The starting design was a 118-residue nanobody set against a SnoaL-like domain-containing protein from Raineyella, touching it with all three CDRs and part of the framework.

Target sequence: MDISGDLSALFETYSTLLAEGDLDHLARLYVYPAMVIAPHARLVVADQDQTRRFFAGSLKGYAEKGIVASQPAVTWSDQPGRGVAAAYVTFTNLDAEGREVNQEHYCYQLVQIDGWWKIATITPLLA

Starting nanobody: QVQLVESGGGLVQAGGSLRLSCAASGSLSSNSVMGWYRQAPGKERELVAAIQSSGDFTYYADSVKGRFTISRDNAKNTVYLQMNSLKPEDTAVYYCAAFDFIWGEVYWGQGTQVTVSS

The predicted pose of the binder on its target:
């Protein structure tokens, strides 16, 4: 079972939709409720509207820093059970000349719904 | 490195208002979130309100919806919590926090006491 290929495809789709500003389809990559989990926060993301609004703000913040694209790399993945997965993903944010501006690092838990992998849990990681 | 400096806490009668301020020094990542947490004696710290640094996303705990408003002034790098219709159960130490995805860290302010008397 090659979970790494499936998850890489998911995050490539994620980055493409974000760069295109297709927030409706981006929000469909999540299961709802989803959850942001960190030592200081357990935030429920209840619906697609909350996700769209968050990413609309993210796009504005990226534009202010000259970021036009994001390249994902799945640096680790595992499937501990049928229909559930975990991954570490590094996003390299790029300017219009293709130069690295910064990076973001996340741990994800994912579930498979009707044959599609969807993000259920998001944990920001140390850079 | 980001440092957070809070102000605006104090003693107020029930039904009153306070405005908390949190000034951030340094730069946060493009996808950062700032917010306010509170901790009452004997209770766990809870998220009260949060605002995305670069957008319109806001979050409010159910217990404060309609009474508290979070906002930001990007020119001053400052986040505010306007607390109206205060109740004794709002009594707590309020902490400003910032989550910076570039450094993978949470930055905390020192906390400011809010006391709401009956």
């Amino acid at each position: 079972m090659d979970i790494s290929g499936d998850l890489s495809a998911l995050f490539e789709t994620y980055s493409t939709l974000l760069a295109e500003g297709d927030l409706d389809h981006l929000a469909r990559l999540y299961v709802y409720p989803a959850m942001v989990i960190a030592p200081h926060a357990r935030l429920v993301v209840a619906d697609q509207d909350q996700t769209r609004r968050f990413f609309a703000g993210s796009l504005k913040g990226y534009a202010e820093k000259g970021i036009v694209a994001s390249q994902p790399a799945v640096t680790w993945s595992d499937q501990p059970g049928r229909g559930v997965a975990a991954a570490y993903v590094t996003f390299t944010n790029l300017d219009a000349e293709g130069r690295e501006v910064n990076q973001e690092h996340y741990c994800y838990q994912l579930v498979q719904i009707d044959g599609w992998w969807k993000i259920a849990t998001i944990t920001p990681l140390l850079a | 490195q980001v440092q957070l400096v809070e102000s605006g806490g104090g003693l107020v009668q029930a039904g009153g208002s306070l405005r908390l301020s949190c000034a951030a020094s340094g730069s946060l990542s493009s996808n950062s979130v700032m917010g306010w947490y509170r901790q009452a004696p004997g209770k766990e710290r809870e998220l009260v309100a949060a605002i995305q640094s670069s957008g319109d996303f806001t979050y409010y705990a159910d217990s404060v919806k309609g009474r508290f408003t979070i906002s930001r002034d990007n020119a001053k790098n400052t986040v505010y919590l306007q607390m109206n219709s205060l109740k004794p159960e709002d009594t707590a130490v309020y902490y400003c926090a910032a989550f910076d995805f570039i450094w993978g860290e949470v930055y905390w302010g020192q906390g400011t006491q809010v006391t709401v008397s009956s």

Numbering is sequential along each chain, with no antibody scheme applied. All structures and binding outcomes here were computed, not measured.

The binder's S30, N31, Q52 and F57 lay along the target helix carrying F54, G57, S58 and G61. Its Y37, F99 and W108 gathered around the target's loop residue H40, while its L47, F101 and I102 met target L43, P124 and N102, respectively.

The first variant altered the binder by N31->H and G55->Y, and its predicted grip loosened. N31 had hydrogen-bonded to target S58, and G55 had only grazed target G57. Either ring might crowd the helix, but the variant had no reliable pose to check.

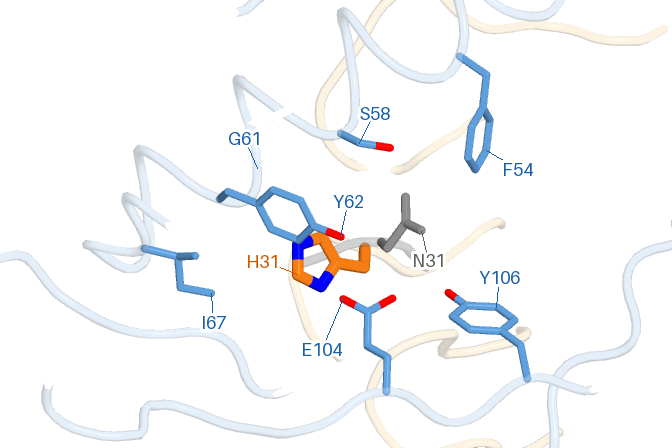
N31->H laid onto the earlier pose near target S58 and Y62, with the old side chain gray, the new one orange and target residues blue. Only one of the repeated predictions is pictured each time, with dashes for its possible hydrogen bonds; the text counts only contacts that most of the models share.

The predicted affinity with F101->M in CDR3 trailed that of the starting design. The phenylalanine had rested on target P124, and no dependable pose emerged with methionine. Perhaps a flexible chain was a poor substitute for a flat ring in this arrangement.

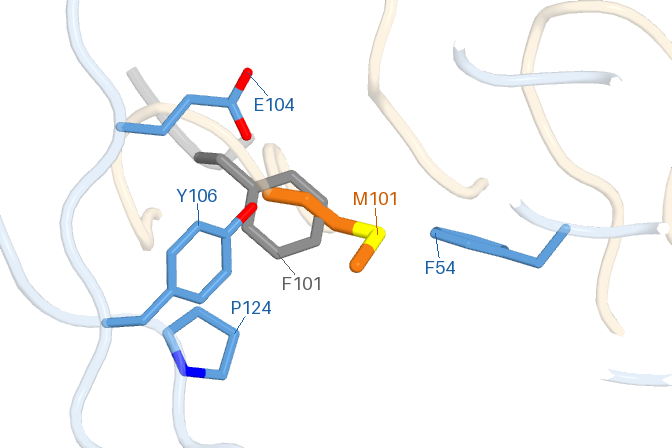
F101->M laid onto the earlier pose near target Y106 and P124.

Modelled binding after N31->I and F57->P was worse than at the start, with the pose uncertain. Isoleucine could not make N31's hydrogen bond to target S58, and proline removed the ring that had lain against target F54. Either loss could have mattered.

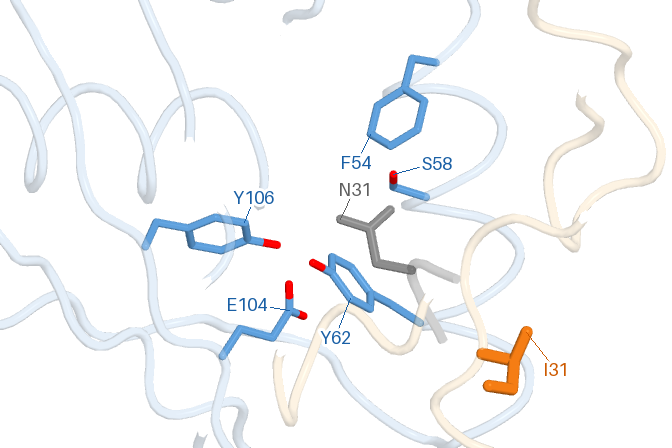
N31->I laid onto the earlier pose near target F54, S58 and Y62.

In predicted binding, S54->G with F57->W was an improvement, and this CDR2 pair was carried forward. The serine had only brushed the helix, whereas the glycine's backbone hydrogen-bonded to target K60. Tryptophan kept the contact with target F54 and also reached L43, plausibly because its larger ring could span helix and strand.

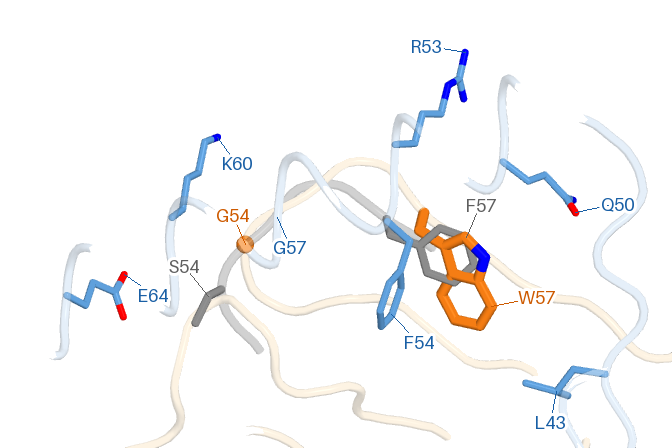
S54->G and F57->W beside target L43, F54 and K60.

Adding S29->D and F101->T tightened the computed grip, and both were kept. In CDR1, position 29 went from no steady contact to a salt bridge with target K65. Threonine gave up the phenylalanine's contacts with target F54, P124 and L126, but the pose shifted, bringing binder I102 onto target F54 and binder W103 onto target V36 and A41. The charge pair, the repacking or both could explain the gain.

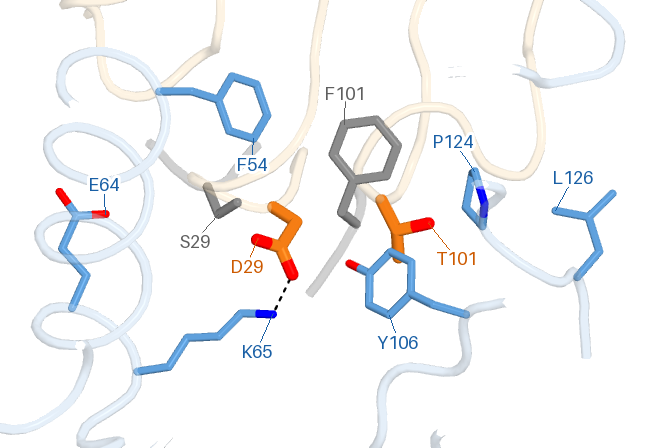
S29->D and F101->T with target K65, F54, P124 and L126.

The affinity predicted for S30->F with N31->V roughly equalled that of the best design so far, which stayed in place. S30 had touched target G61 and hydrogen-bonded to E64, while the phenylalanine leaned on target K65. Valine lost N31's contacts with target S58 and Y62. The new packing, including binder Y37 against target H40, may have offset those losses.

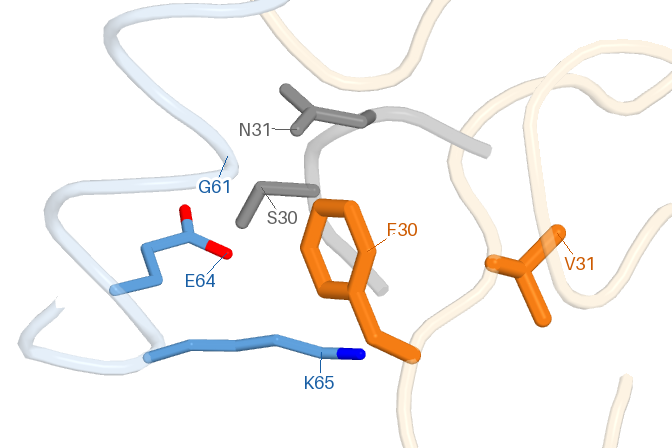
S30->F and N31->V near target G61, E64 and K65, with the old binder laid onto the new pose.

After Q52->E and G54->P, predicted binding was far worse, and no credible pose remained. Q52 had sat against target F54 and G57, hydrogen-bonding to the F54 backbone and to S58. Glutamate lacks the amide's ability to donate a hydrogen bond. Proline, replacing a glycine that only skimmed target K60, could also have strained CDR2.

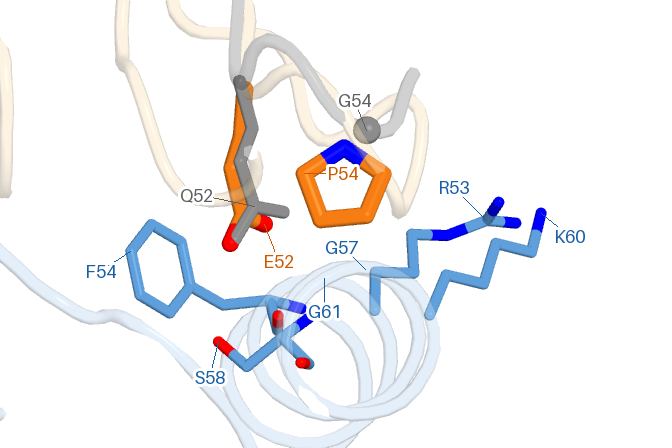
Q52->E and G54->P laid onto the earlier pose near target F54, G57, S58 and K60.

D29->Q with G104->N was neither a gain nor a loss in modelled binding, and was not kept. Glutamine still touched target K65 but without the salt bridge, and asparagine rested on target L126, which the glycine had scarcely reached. Either both changes mattered little or they cancelled.

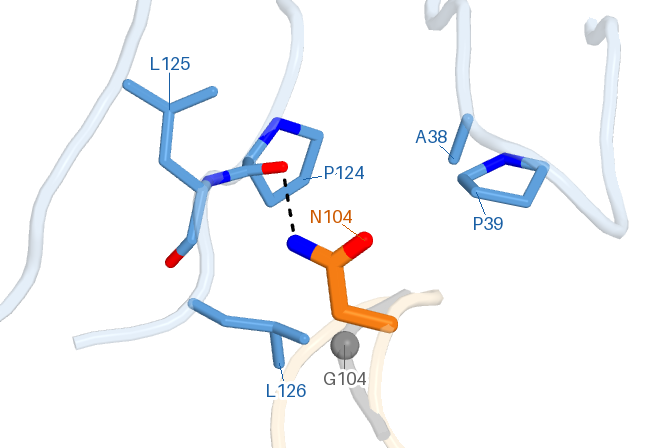
G104->N near target P124 and L126.

S30->I with N31->D left the predicted grip about as it was, and was also set aside. Isoleucine lay against target G61 and E64 without serine's hydrogen bond. Aspartate hydrogen-bonded to target S58 but lost asparagine's contact with Y62, and binder Y37 again settled against target H40. This part of CDR1 seemed to tolerate varied chemistry.

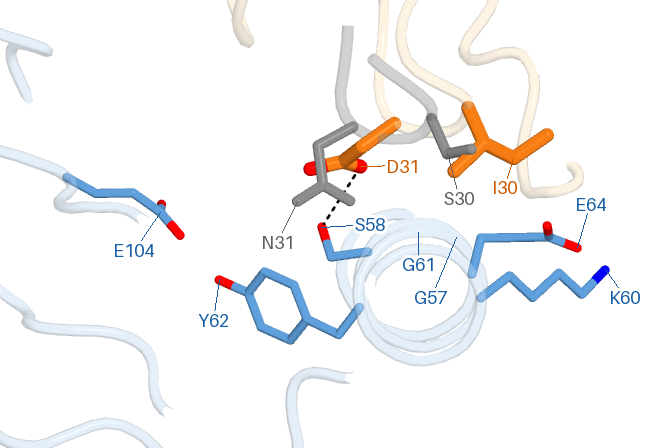
S30->I and N31->D beside target S58, G61, Y62 and E64.

The computed affinity with Q52->G and G54->K fell far behind that of the best design so far, with no trustworthy pose. Glycine removed the side chain that had bonded to target F54 and S58, and lysine put a positive charge near target K60. Both variants that replaced Q52 had fared very badly, which suggested it was an anchor, although both also changed position 54.

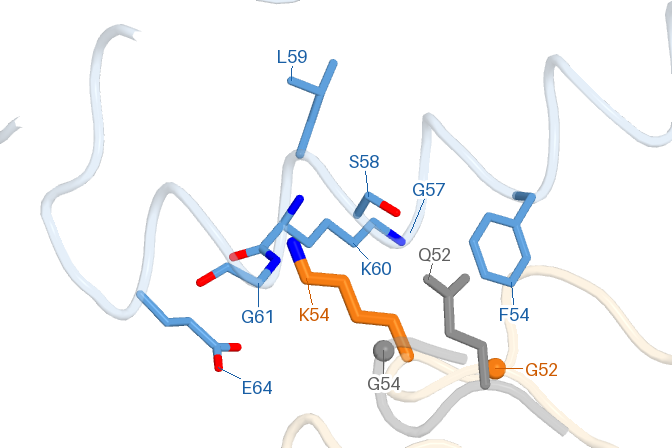
Q52->G and G54->K laid onto the earlier pose near target F54, S58 and K60.

Predicted binding after T101->G and W103->F was better, making this the best design so far. Neither threonine nor glycine at 101 touched the target steadily. Phenylalanine kept tryptophan's contacts with target A41 and L43, while binder I102 took over target V36 and the backbone of binder S30 hydrogen-bonded to target E64. A smaller ring and a more flexible CDR3 may have fitted the strands more comfortably.

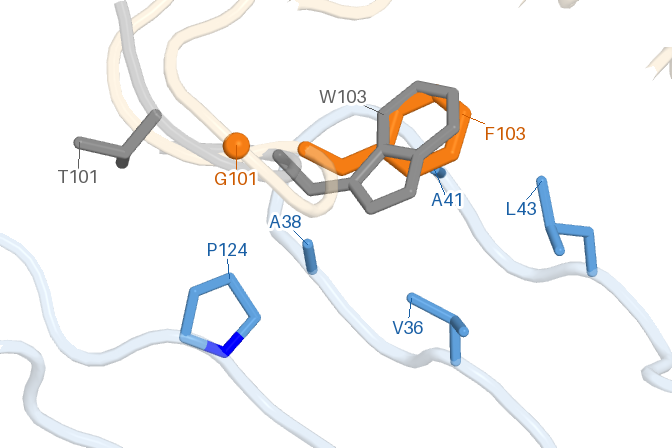
T101->G and W103->F near target V36, A41 and L43.

The reversal W57->F was a step backward in predicted binding. Tryptophan had covered target L43, Q50, R53 and F54, and phenylalanine retained only F54. Binder V33 also came off target F54, and binder I102 off target V36. As a single mutation, this isolated the value of the larger ring, which probably helped seat its neighbours too.

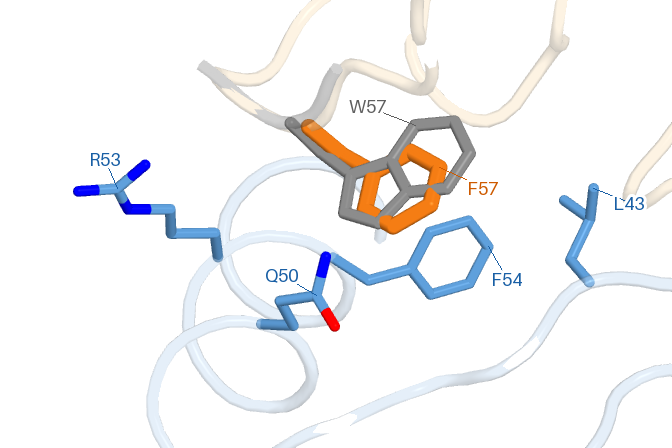
W57->F beside target L43, Q50, R53 and F54.

With W57 retained, G54->L strengthened the modelled grip and was carried forward. Glycine's backbone hydrogen bond to target K60 gave way to leucine packing against K60 and E64, whose carbon stems can support a nonpolar side chain. That apparently outweighed losses in CDR1, where D29 no longer packed against target K65, and S30 lost its contact with target K60 and its backbone bond to E64.

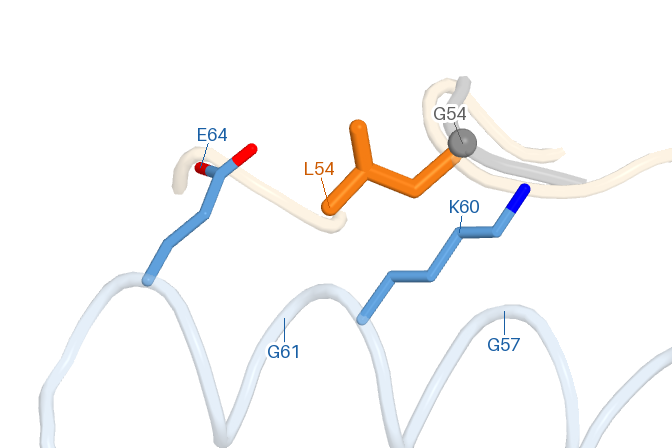
G54->L beside target K60 and E64.

The affinity expected from N31->D with G101->F fell short of that of the best design so far. Position 31 exchanged a hydrogen bond to the backbone of target G57 for a salt bridge with K65, already the partner of binder D29. Phenylalanine at 101, like glycine, found no steady contact. The contacts did not clearly explain the drop or show which mutation caused it.

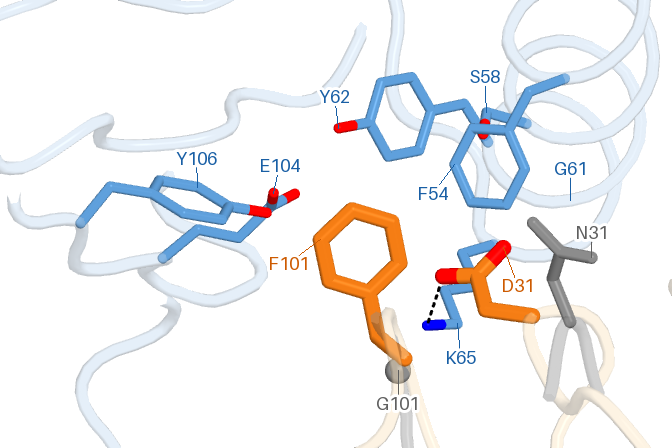
N31->D and G101->F near target F54, S58, K65 and Y106.

Predicted binding after N31->D and W57->F was far worse. Aspartate made the same exchange of the target G57 backbone for K65. Phenylalanine again held only target F54, losing L43, R53 and Q50, including tryptophan's hydrogen bond to Q50. That fitted the earlier result for W57->F alone, though the aspartate may have added to the damage.

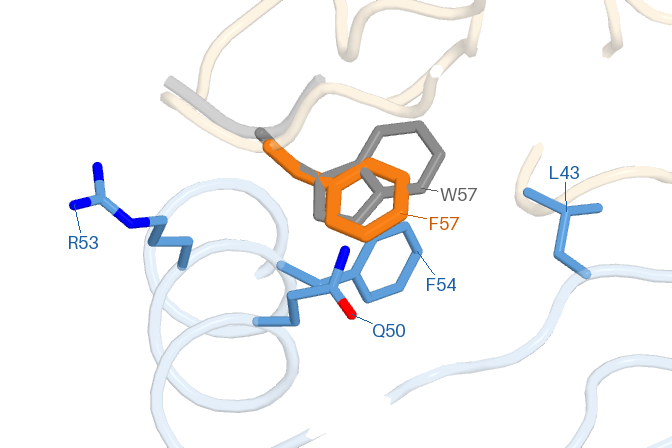
W57->F with target L43, Q50, R53 and F54.

The best design overall was therefore the one produced by G54->L, differing from the start by S29->D, S54->L, F57->W, F101->G and W103->F. It was predicted to bind far better than the starting nanobody, with a confidently modelled interface.

Final nanobody: QVQLVESGGGLVQAGGSLRLSCAASGSLDSNSVMGWYRQAPGKERELVAAIQSLGDWTYYADSVKGRFTISRDNAKNTVYLQMNSLKPEDTAVYYCAAFDGIFGEVYWGQGTQVTVSS

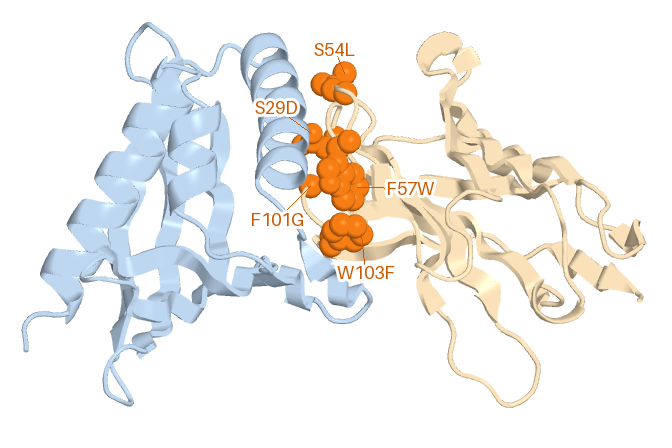
The whole final complex, with the target pale blue, the binder pale orange and the side chains that differ from the start as orange spheres.

For this target, the predictions favor a binder that surrounds target F54 and covers the neighbouring strands. The clearest preferences are in CDR2: tryptophan at 57 to span target L43, Q50, R53 and F54, and leucine at 54 against target K60 and E64. They also point, less directly, to glutamine at 52 for its bond to the target F54 backbone. The favored CDR3 has glycine at 101 and nonpolar I102 and F103 to cover target F54, A41 and L43. Binder Y37, F99, V106 and W108 enclose target H40, though none was varied.

In CDR1, the favored design pairs D29 with target K65, S30 with target E64 and N31 with the target G57 backbone, but substitutions there were sometimes tolerated. The predictions argue against shrinking W57 and, with less certainty because the mutations came in pairs, against replacing Q52 or putting proline in CDR2. They also caution against choosing a residue for a salt bridge alone, since both variants that paired binder D31 with target K65 were predicted to bind more weakly.